Designing a minibinder against Terriglobus DinB

The target is the damage-inducible protein DinB from Terriglobus.

Target sequence: MTIAEVLLCDFDSEAISTRRVLERVPDDKATWKPHEKSFALNHLAVHVASLPMFGMAILSTDVLDMATHKFPKYEFHTAEKLIEVAAGAGAELRTKLASMSDEELQAEWTLRFGEHVVTTGPKYVLYRTMFLNHLVHHRGQLTVYLRLLDVKVPGIFGPSADEPFGS

Starting binder sequence: GFSNLAFLLIDVFFSPPREMVEVLKNERDEFEDADEEDVEKLDELYDELFDDDAEKLSDDELMEKIKALMDLMFEVEEKRRRRQ

Backbone model:
Amino acid sequence: MTIAEVLLCDFDSEAISTRRVLERVPDDKATWKPHEKSFALNHLAVHVASLPMFGMAILSTDVLDMATHKFPKYEFHTAEKLIEVAAGAGAELRTKLASMSDEELQAEWTLRFGEHVVTTGPKYVLYRTMFLNHLVHHRGQLTVYLRLLDVKVPGIFGPSADEPFGS
Amino acid sequence: GFSNLAFLLIDVFFSPPREMVEVLKNERDEFEDADEEDVEKLDELYDELFDDDAEKLSDDELMEKIKALMDLMFEVEEKRRRRQ
Repeated sequence: MTIAEVLLCDFDSEAISTRRVLERVPDDKATWKPHEKSFALNHLAVHVASLPMFGMAILSTDVLDMATHKFPKYEFHTAEKLIEVAAGAGAELRTKLASMSDEELQAEWTLRFGEHVVTTGPKYVLYRTMFLNHLVHHRGQLTVYLRLLDVKVPGIFGPSADEPFGS
Repeated sequence: GFSNLAFLLIDVFFSPPREMVEVLKNERDEFEDADEEDVEKLDELYDELFDDDAEKLSDDELMEKIKALMDLMFEVEEKRRRRQ
């Protein structure tokens, strides 16, 4: 089993779960926060939808300099838009990942900010830690936002009060 | 593992500049133990970002100040790493 095959299994499973959460985001609560120190719903939801672009940057470059690089920035308008962003970025990432060899995925990747080396390591390690695990973390936060907004929460990694046997 | 600053960088730079400022607002206390000179520089940059006049800044001007702040944060963190 190749490194890419393992990562694709994880990505495909998490992408399904991410769509199920994003489709529940209410269209009229963009600026709502659970606490003054928390992300607004817009910020968190857009971040969840956009993170596959960071994953793609890990896979497709040797070095990413965040001081000069520009990711597309999306305004949150609707759950439909969030799904569109996530699906588009996800499809590009999936195509790239499926094409990569074990040698390519073990290659060194470097995150910089100007003259500062932020982190460096094998692509497959940083893809898992800085992209995939990071996405799952923020997606978990987003399900708490849905609960606090009285929105039906999907069963992810098990049932929820709204989906007793999951999906 | 990764430093908290690496994940802050990712969380900040996927957002519109005004939302970046809100995220960075909560991170000032993480640098209370920096050298006195660096604390003074951090305080100046934070004052510029959270001054009432900062609402008049264009997105580009705000972004330049955010980058200056992030650059200083990384410089402070690099000094910490060398001491360990």

All structures and outcomes here come from computed predictions of the interface, with no affinity measured.

1. Following the changes Phe2 to Pro and Val23 to Met, the binder is predicted to bind more strongly than the starting design. In the opening loop, Phe2 only grazes target Thr119, whereas proline rests against target Met130. Position 23, in helix 2, meets target Phe39 with either side chain. The new loop contact may explain the gain, though neither change is tested alone. This candidate becomes the parent, the design on which further changes are made.

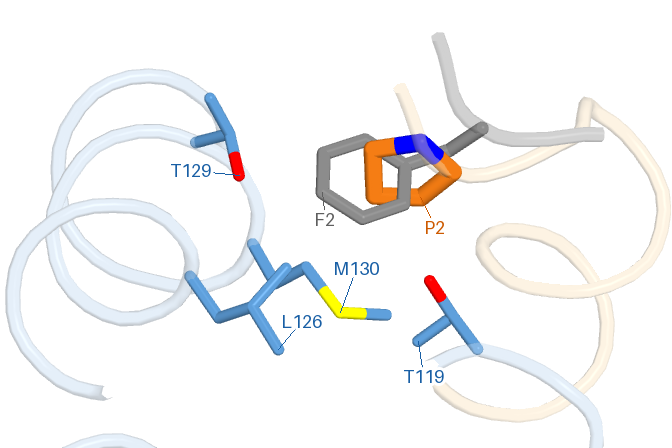
Phe2 to Pro, with the old side chain gray, the new one orange, and target Thr119, Leu126, Thr129 and Met130 blue. Only one of the repeated predictions is pictured each time, with dashes for its possible hydrogen bonds; the text follows the consensus of the predictions, so the two can differ.

2. With Phe7 to Tyr and Asp71 to Ser, the candidate is expected to bind much like the parent. In helix 1, Tyr7 keeps the ring's contacts with target Thr129, Met130 and His134 and adds a hydrogen bond to the Thr129 backbone. In helix 5, Ser71 retains only the backbone hydrogen bond to target His116. The effects may be small or may cancel, and the parent stays.

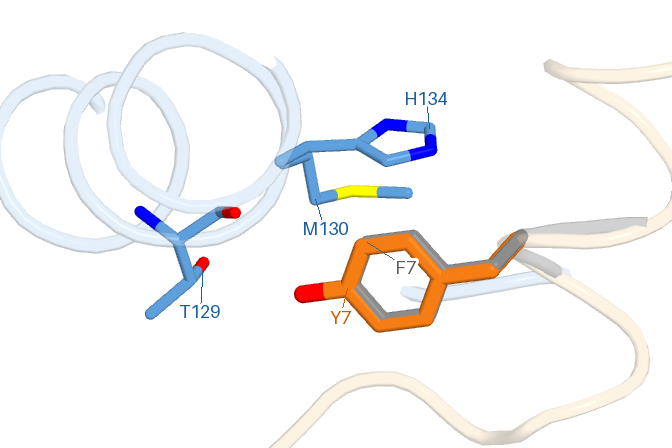
Phe7 to Tyr beside target Thr129, Met130 and His134.

3. What Phe7 to Met and Ile10 to Phe produce is much weaker predicted binding. Met7 holds target His134 but gives up Thr129 and Met130, and binder Pro2 also loses Met130. Phe10 meets the same target residues as isoleucine: Phe54, Met130 and His134. Losing the ring at 7, crowding at 10, or both could be responsible.

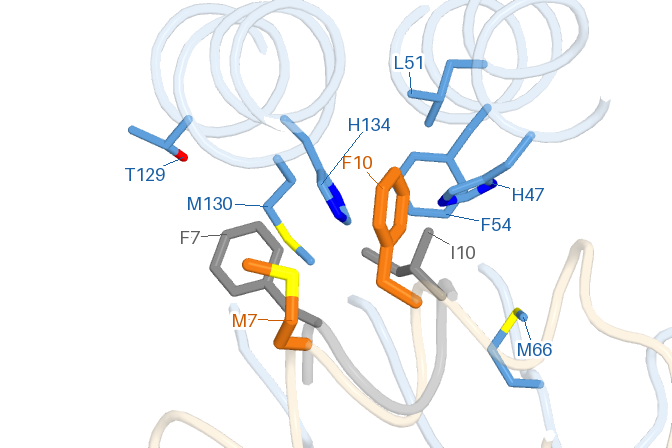
Phe7 to Met and Ile10 to Phe among target Phe54, Thr129, Met130 and His134.

4. Engineered into the parent, Phe14 to Val, Lys67 to Asp and Asp71 to Leu greatly loosen modelled binding. Val14, in helix 1, touches target His47 but seems too short to reach Ser50, Phe54 and Phe71 as the ring does. In helix 5, Asp67 and Leu71 lie against target Phe113, and the hydrogen bonds to target Ala67 and His116 disappear.

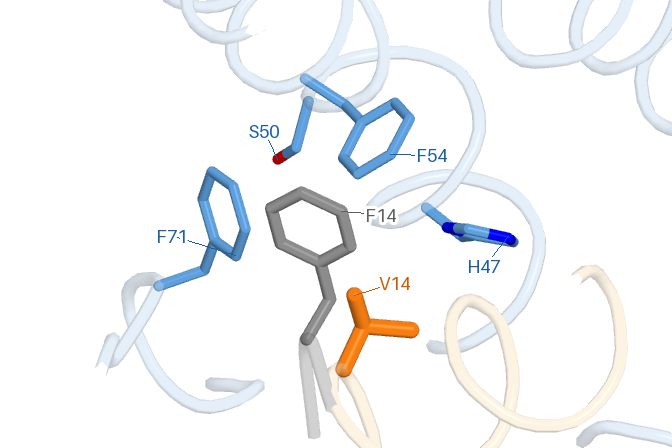
Phe14 to Val with target His47, Ser50, Phe54 and Phe71.

5. The candidate carrying Pro2 to Ala and Ile10 to Thr, modelled with the target, appears to be a weaker binder. Ala2 has no lasting contact, and Thr10 keeps target Phe54 while losing Met130 and His134. Both positions let go of Met130, and a hydroxyl at 10 probably suits this largely nonpolar patch poorly.

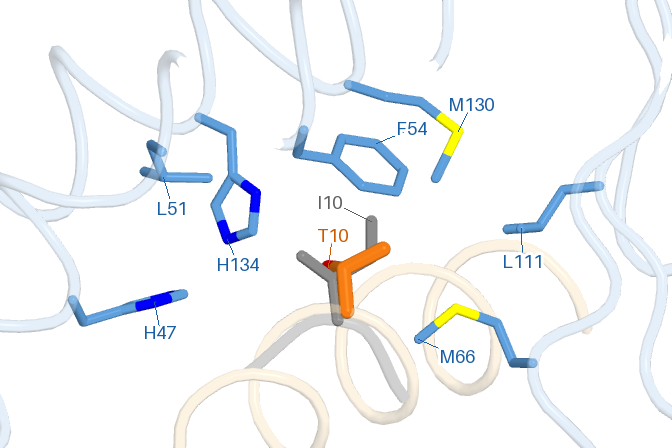
Ile10 to Thr facing target Phe54, Met130 and His134.

6. With Leu9 to Arg and Phe13 to Tyr, the predicted interaction suffers badly. In the parent, both helix 1 residues lie against target Met66 and Phe113. Arg9 finds no stable partner, Tyr13 moves to target Val118, and the binder shifts, separating its Pro2 and Phe7 from target Met130. A charge on this hydrophobic surface is a plausible cause, although the tyrosine may contribute.

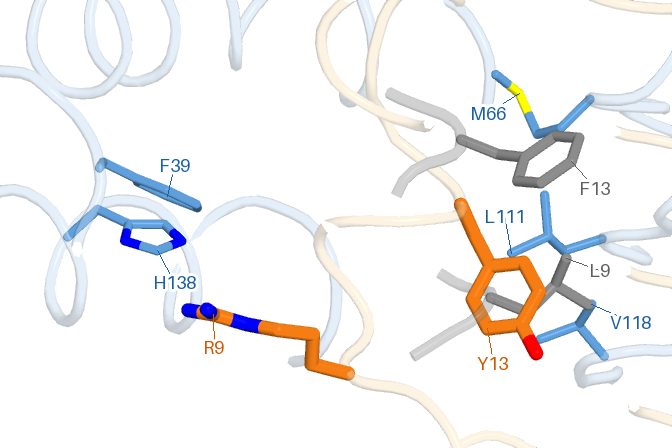
Leu9 to Arg and Phe13 to Tyr near target Met66, Leu111 and Val118, with the old binder overlaid on the new pose.

7. Following Asp11 to Gln and Phe14 to Tyr, the binder is predicted to bind about as strongly as before. Asp11, in helix 1, hydrogen-bonds to target His47, His134 and His138; glutamine keeps only the bond to His138. Tyr14 preserves the ring's packing and adds target Met53 and a backbone-to-backbone hydrogen bond with target Tyr74. Gains at 14 may offset losses at 11. Neither change is kept.

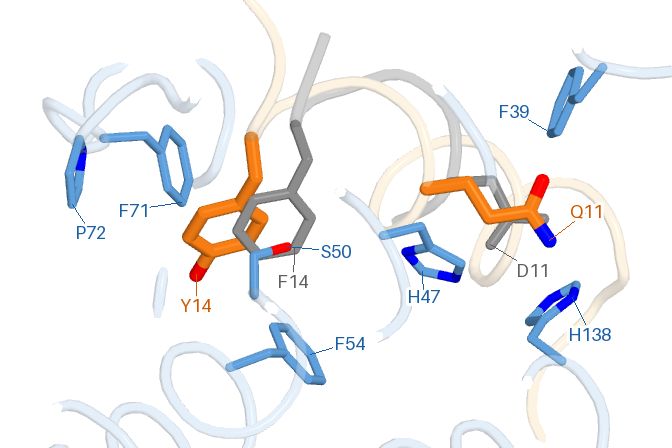
Asp11 to Gln and Phe14 to Tyr with target His47, Phe54, Phe71 and His138.

8. With Asp11 to Trp, Asn26 to Arg and Glu78 to Pro, the candidate is expected to bind far more loosely. Trp11 adds packing but forfeits the hydrogen bonds to target His47 and His134. Arg26, in helix 2, brings its positive charge near target Lys33. Pro78 loses the hydrogen bond to target His116 and may distort helix 5. Any of these could hurt.

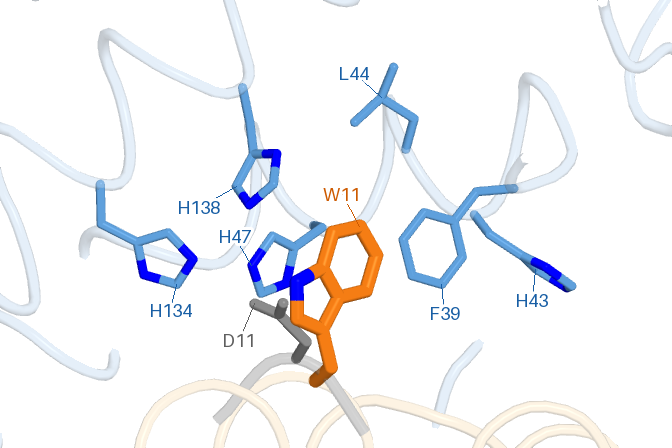
Asp11 to Trp among target Phe39, Leu44, His47, His134 and His138.

9. What Asp11 to His and Met23 to Leu produce is weaker computed binding. His11 still hydrogen-bonds to target His47, His134 and His138, while Leu23 keeps target Phe39 and adds His43. The contacts do not explain the decline.

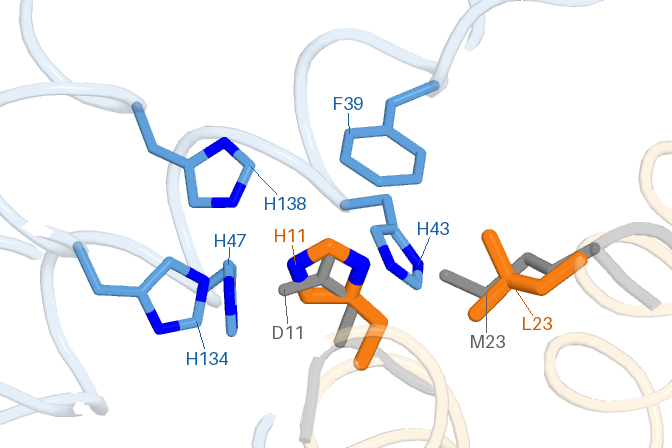
Asp11 to His and Met23 to Leu with target Phe39, His43, His47, His134 and His138.

10. Built into the parent, Phe14 to Met, Ser58 to Pro and Glu75 to Thr tighten predicted binding. Met14 keeps target Ser50, Phe54 and Phe71 and also reaches His47 and Leu51, perhaps because a flexible chain follows this surface better than a flat ring. Nearby, binder Ser15 gains packing against target His43, and binder Met20 against target Lys73. Loop position 58 stays clear of the target, and position 75 in helix 5 still only brushes target His116. Met14 is thus the likeliest contributor, though it is not isolated. All three changes pass into the new parent.

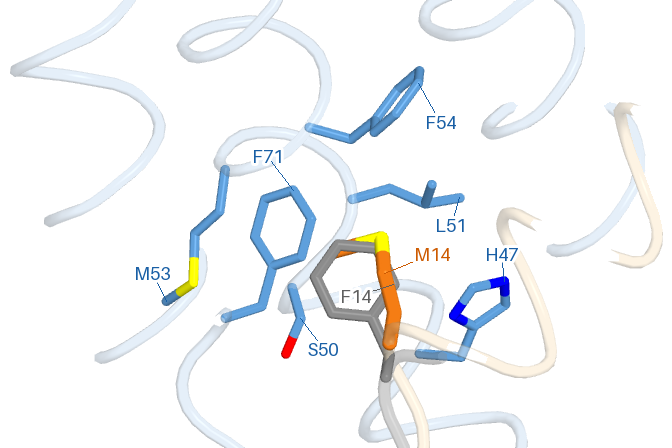
Phe14 to Met among target His47, Ser50, Leu51, Phe54 and Phe71.

11. The candidate with Phe13 to Met, Pro16 to Lys and Asp71 to Ser, modelled in the complex, seems no different as a binder. Met13 keeps target Phe113 and adds Met66 and a backbone hydrogen bond to Lys73. Lys16, in the loop after helix 1, forms a salt bridge with target Glu75, and Ser71 still bonds to target His116. The new polar contacts may barely repay the cost of displacing water. The parent stays.

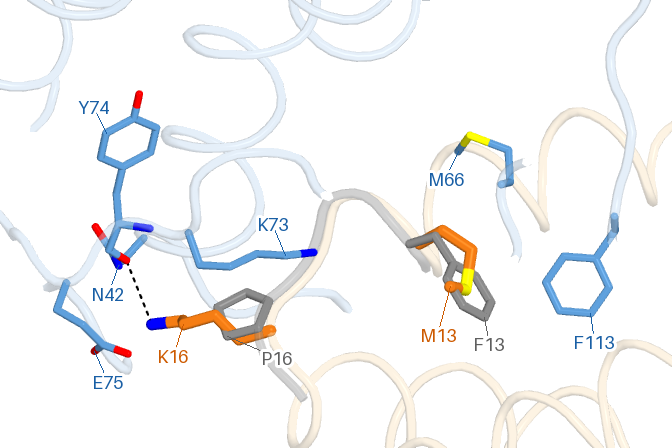
Phe13 to Met and Pro16 to Lys near target Met66, Lys73, Glu75 and Phe113.

12. With Leu9 to Tyr, Glu19 to Arg and Phe74 to Ser, the computed interaction suffers severely. Tyr9 loses target Phe113, and Ser74, in helix 5, loses both Phe113 and Val118. In helix 2, Arg19 gives up a hydrogen bond to target His43 and approaches the similarly charged target Lys33. Uncovering Phe113 and adding repulsion are both credible causes.

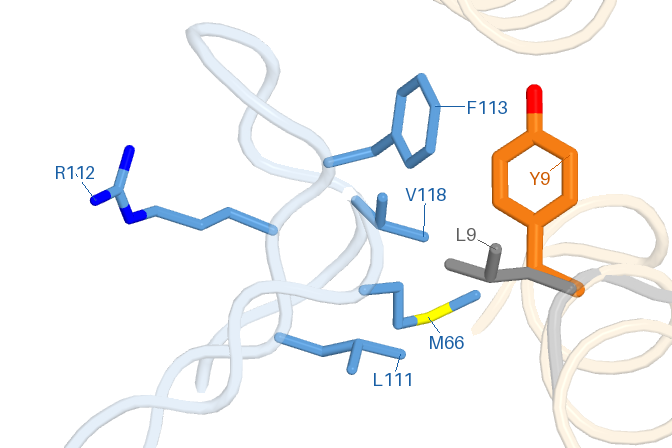
Leu9 to Tyr beside target Met66, Phe113 and Val118.

13. Following Ile10 to Val and Met70 to Val, the binder is predicted to bind about as strongly as the parent, which is retained. Val10 loses target Met130 but keeps Phe54 and His134, and Val70 in helix 5 still touches target Phe113. Somewhat smaller nonpolar side chains appear adequate at both positions.

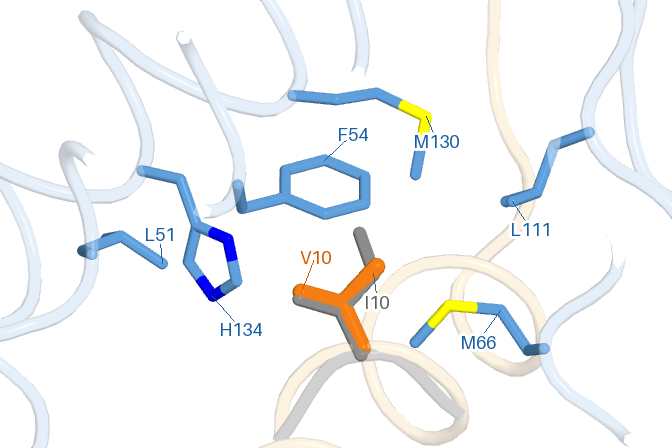
Ile10 to Val facing target Phe54, Met130 and His134.

14. With Phe13 to His, Met14 to Gly and Glu78 to Tyr, expected binding is much looser. His13 trades target Phe113 for Met66, Phe71 and a hydrogen bond to the His69 backbone. Gly14 surrenders all of methionine's packing and may destabilize helix 1, while Tyr78 loses target His116. The new contacts at 13 apparently cannot cover these losses.

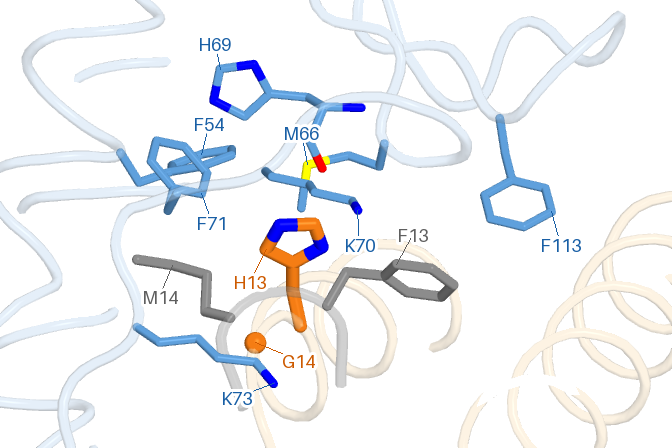
Phe13 to His and Met14 to Gly with target Phe54, Met66, His69, Phe71 and Phe113.

15. What Met70 to Ala and Glu78 to Phe produce is far weaker modelled binding. Ala70 still touches target Phe113, though it has less surface to offer. Phe78 lies against target His116 without glutamate's hydrogen bond, and binder Thr75 bonds there instead. Farther away, binder Pro2 loses target Leu126 and Met130, and binder Leu9 loses target Val118, suggesting that helix 5 helps seat the rest of the interface.

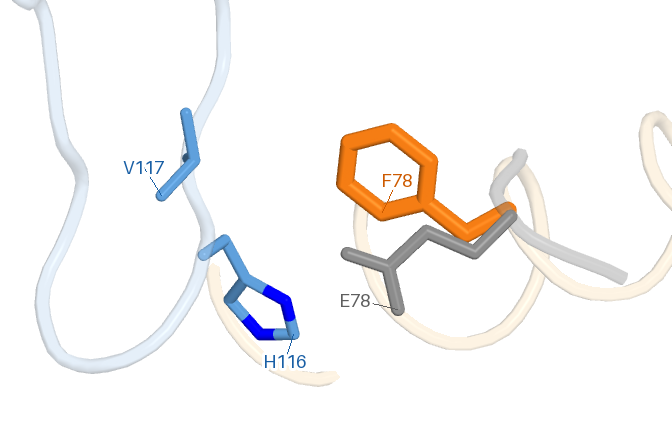
Glu78 to Phe beside target His116 and Val117.

16. Introduced into the parent, Ile10 to Tyr and Met14 to Thr sharply loosen predicted binding. Tyr10 leaves target Met130 and reaches His47, Leu51 and Phe71, which binder Met14 covers in the parent. Thr14 keeps target Phe71 and bonds to Tyr74, while binder Asp11 loses its hydrogen bond to target His138. Moving bulk from 14 to 10 seems to upset the fit of helix 1.

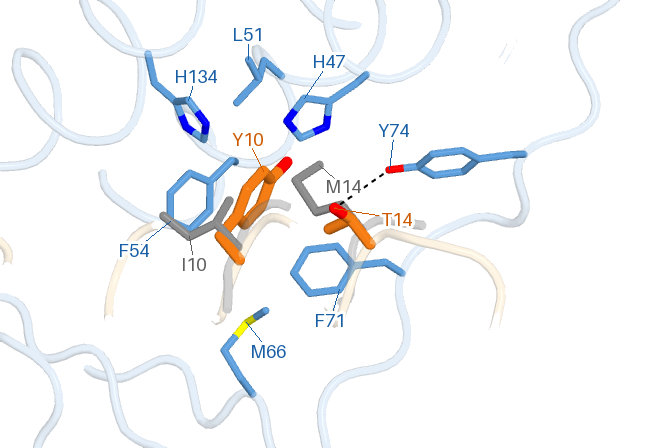
Ile10 to Tyr and Met14 to Thr among target His47, Leu51, Phe54, Phe71 and Tyr74.

17. The candidate with Phe13 to Met and Asp71 to Ser, modelled with the target, appears to bind much as the parent does. Met13 again adds target Met66 and Lys73, and Ser71 maintains the bonds to target His116. This matches candidate 11 without Lys16, so that salt bridge seems to add little. Neither change is kept.

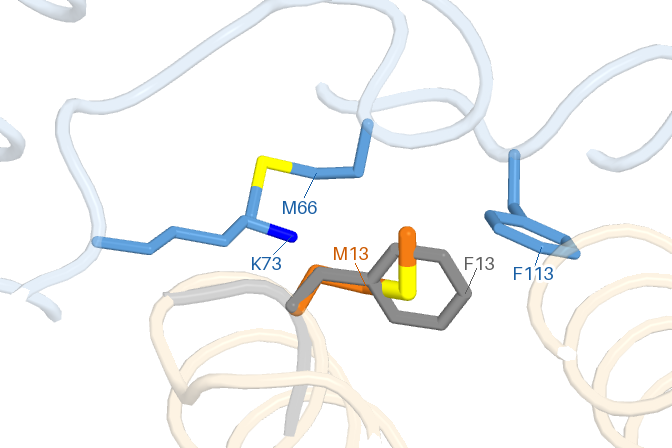
Phe13 to Met with target Met66, Lys73 and Phe113.

The best design is candidate 10, which carries Phe2 to Pro, Phe14 to Met, Val23 to Met, Ser58 to Pro and Glu75 to Thr. It is predicted to bind better than the starting design, and its interface is modelled with confidence.

Final binder sequence: GPSNLAFLLIDVFMSPPREMVEMLKNERDEFEDADEEDVEKLDELYDELFDDDAEKLPDDELMEKIKALMDLMFTVEEKRRRRQ

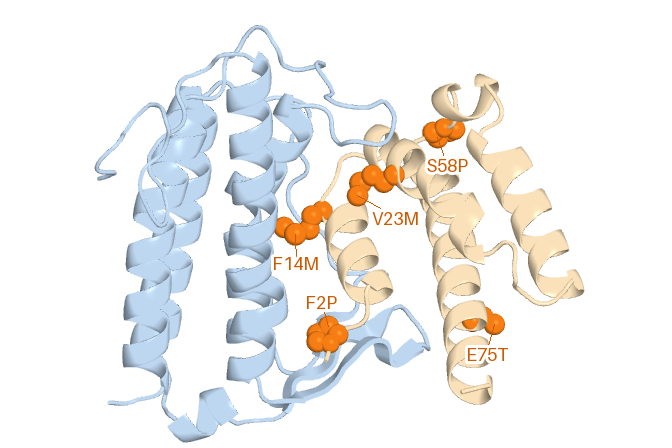
The final complex, with the target pale blue, the binder pale orange and side chains that differ from the start as orange spheres.

The predictions favor a largely hydrophobic face on binder helix 1, although every candidate combines changes, so single-position preferences are inferences. Binder position 7 suits Phe or Tyr against target Met130 and His134, with Pro2 supporting it nearby. Position 10 suits Ile or Val against target Phe54. Position 14 calls for methionine or an aromatic ring, long enough to reach target Ser50, Phe54 and Phe71. Binder Leu9, Phe or Met at 13, Met or Val at 70, and Phe74 together cover target Phe113, while binder Met23 meets target Phe39.

Among polar contacts, the predictions favor keeping binder Asp11 at target His47, His134 and His138, though Gln is tolerated alongside Tyr14. They also favor binder Glu78 at target His116, since every candidate replacing it fares much worse; position 71 accepts Asp or Ser. They disfavor candidates with aromatic or polar residues at 10, short ones at 14, rings at 11, Arg or Tyr at 9, very small side chains at 70 or 74, or arginine at 19 or 26 near target Lys33.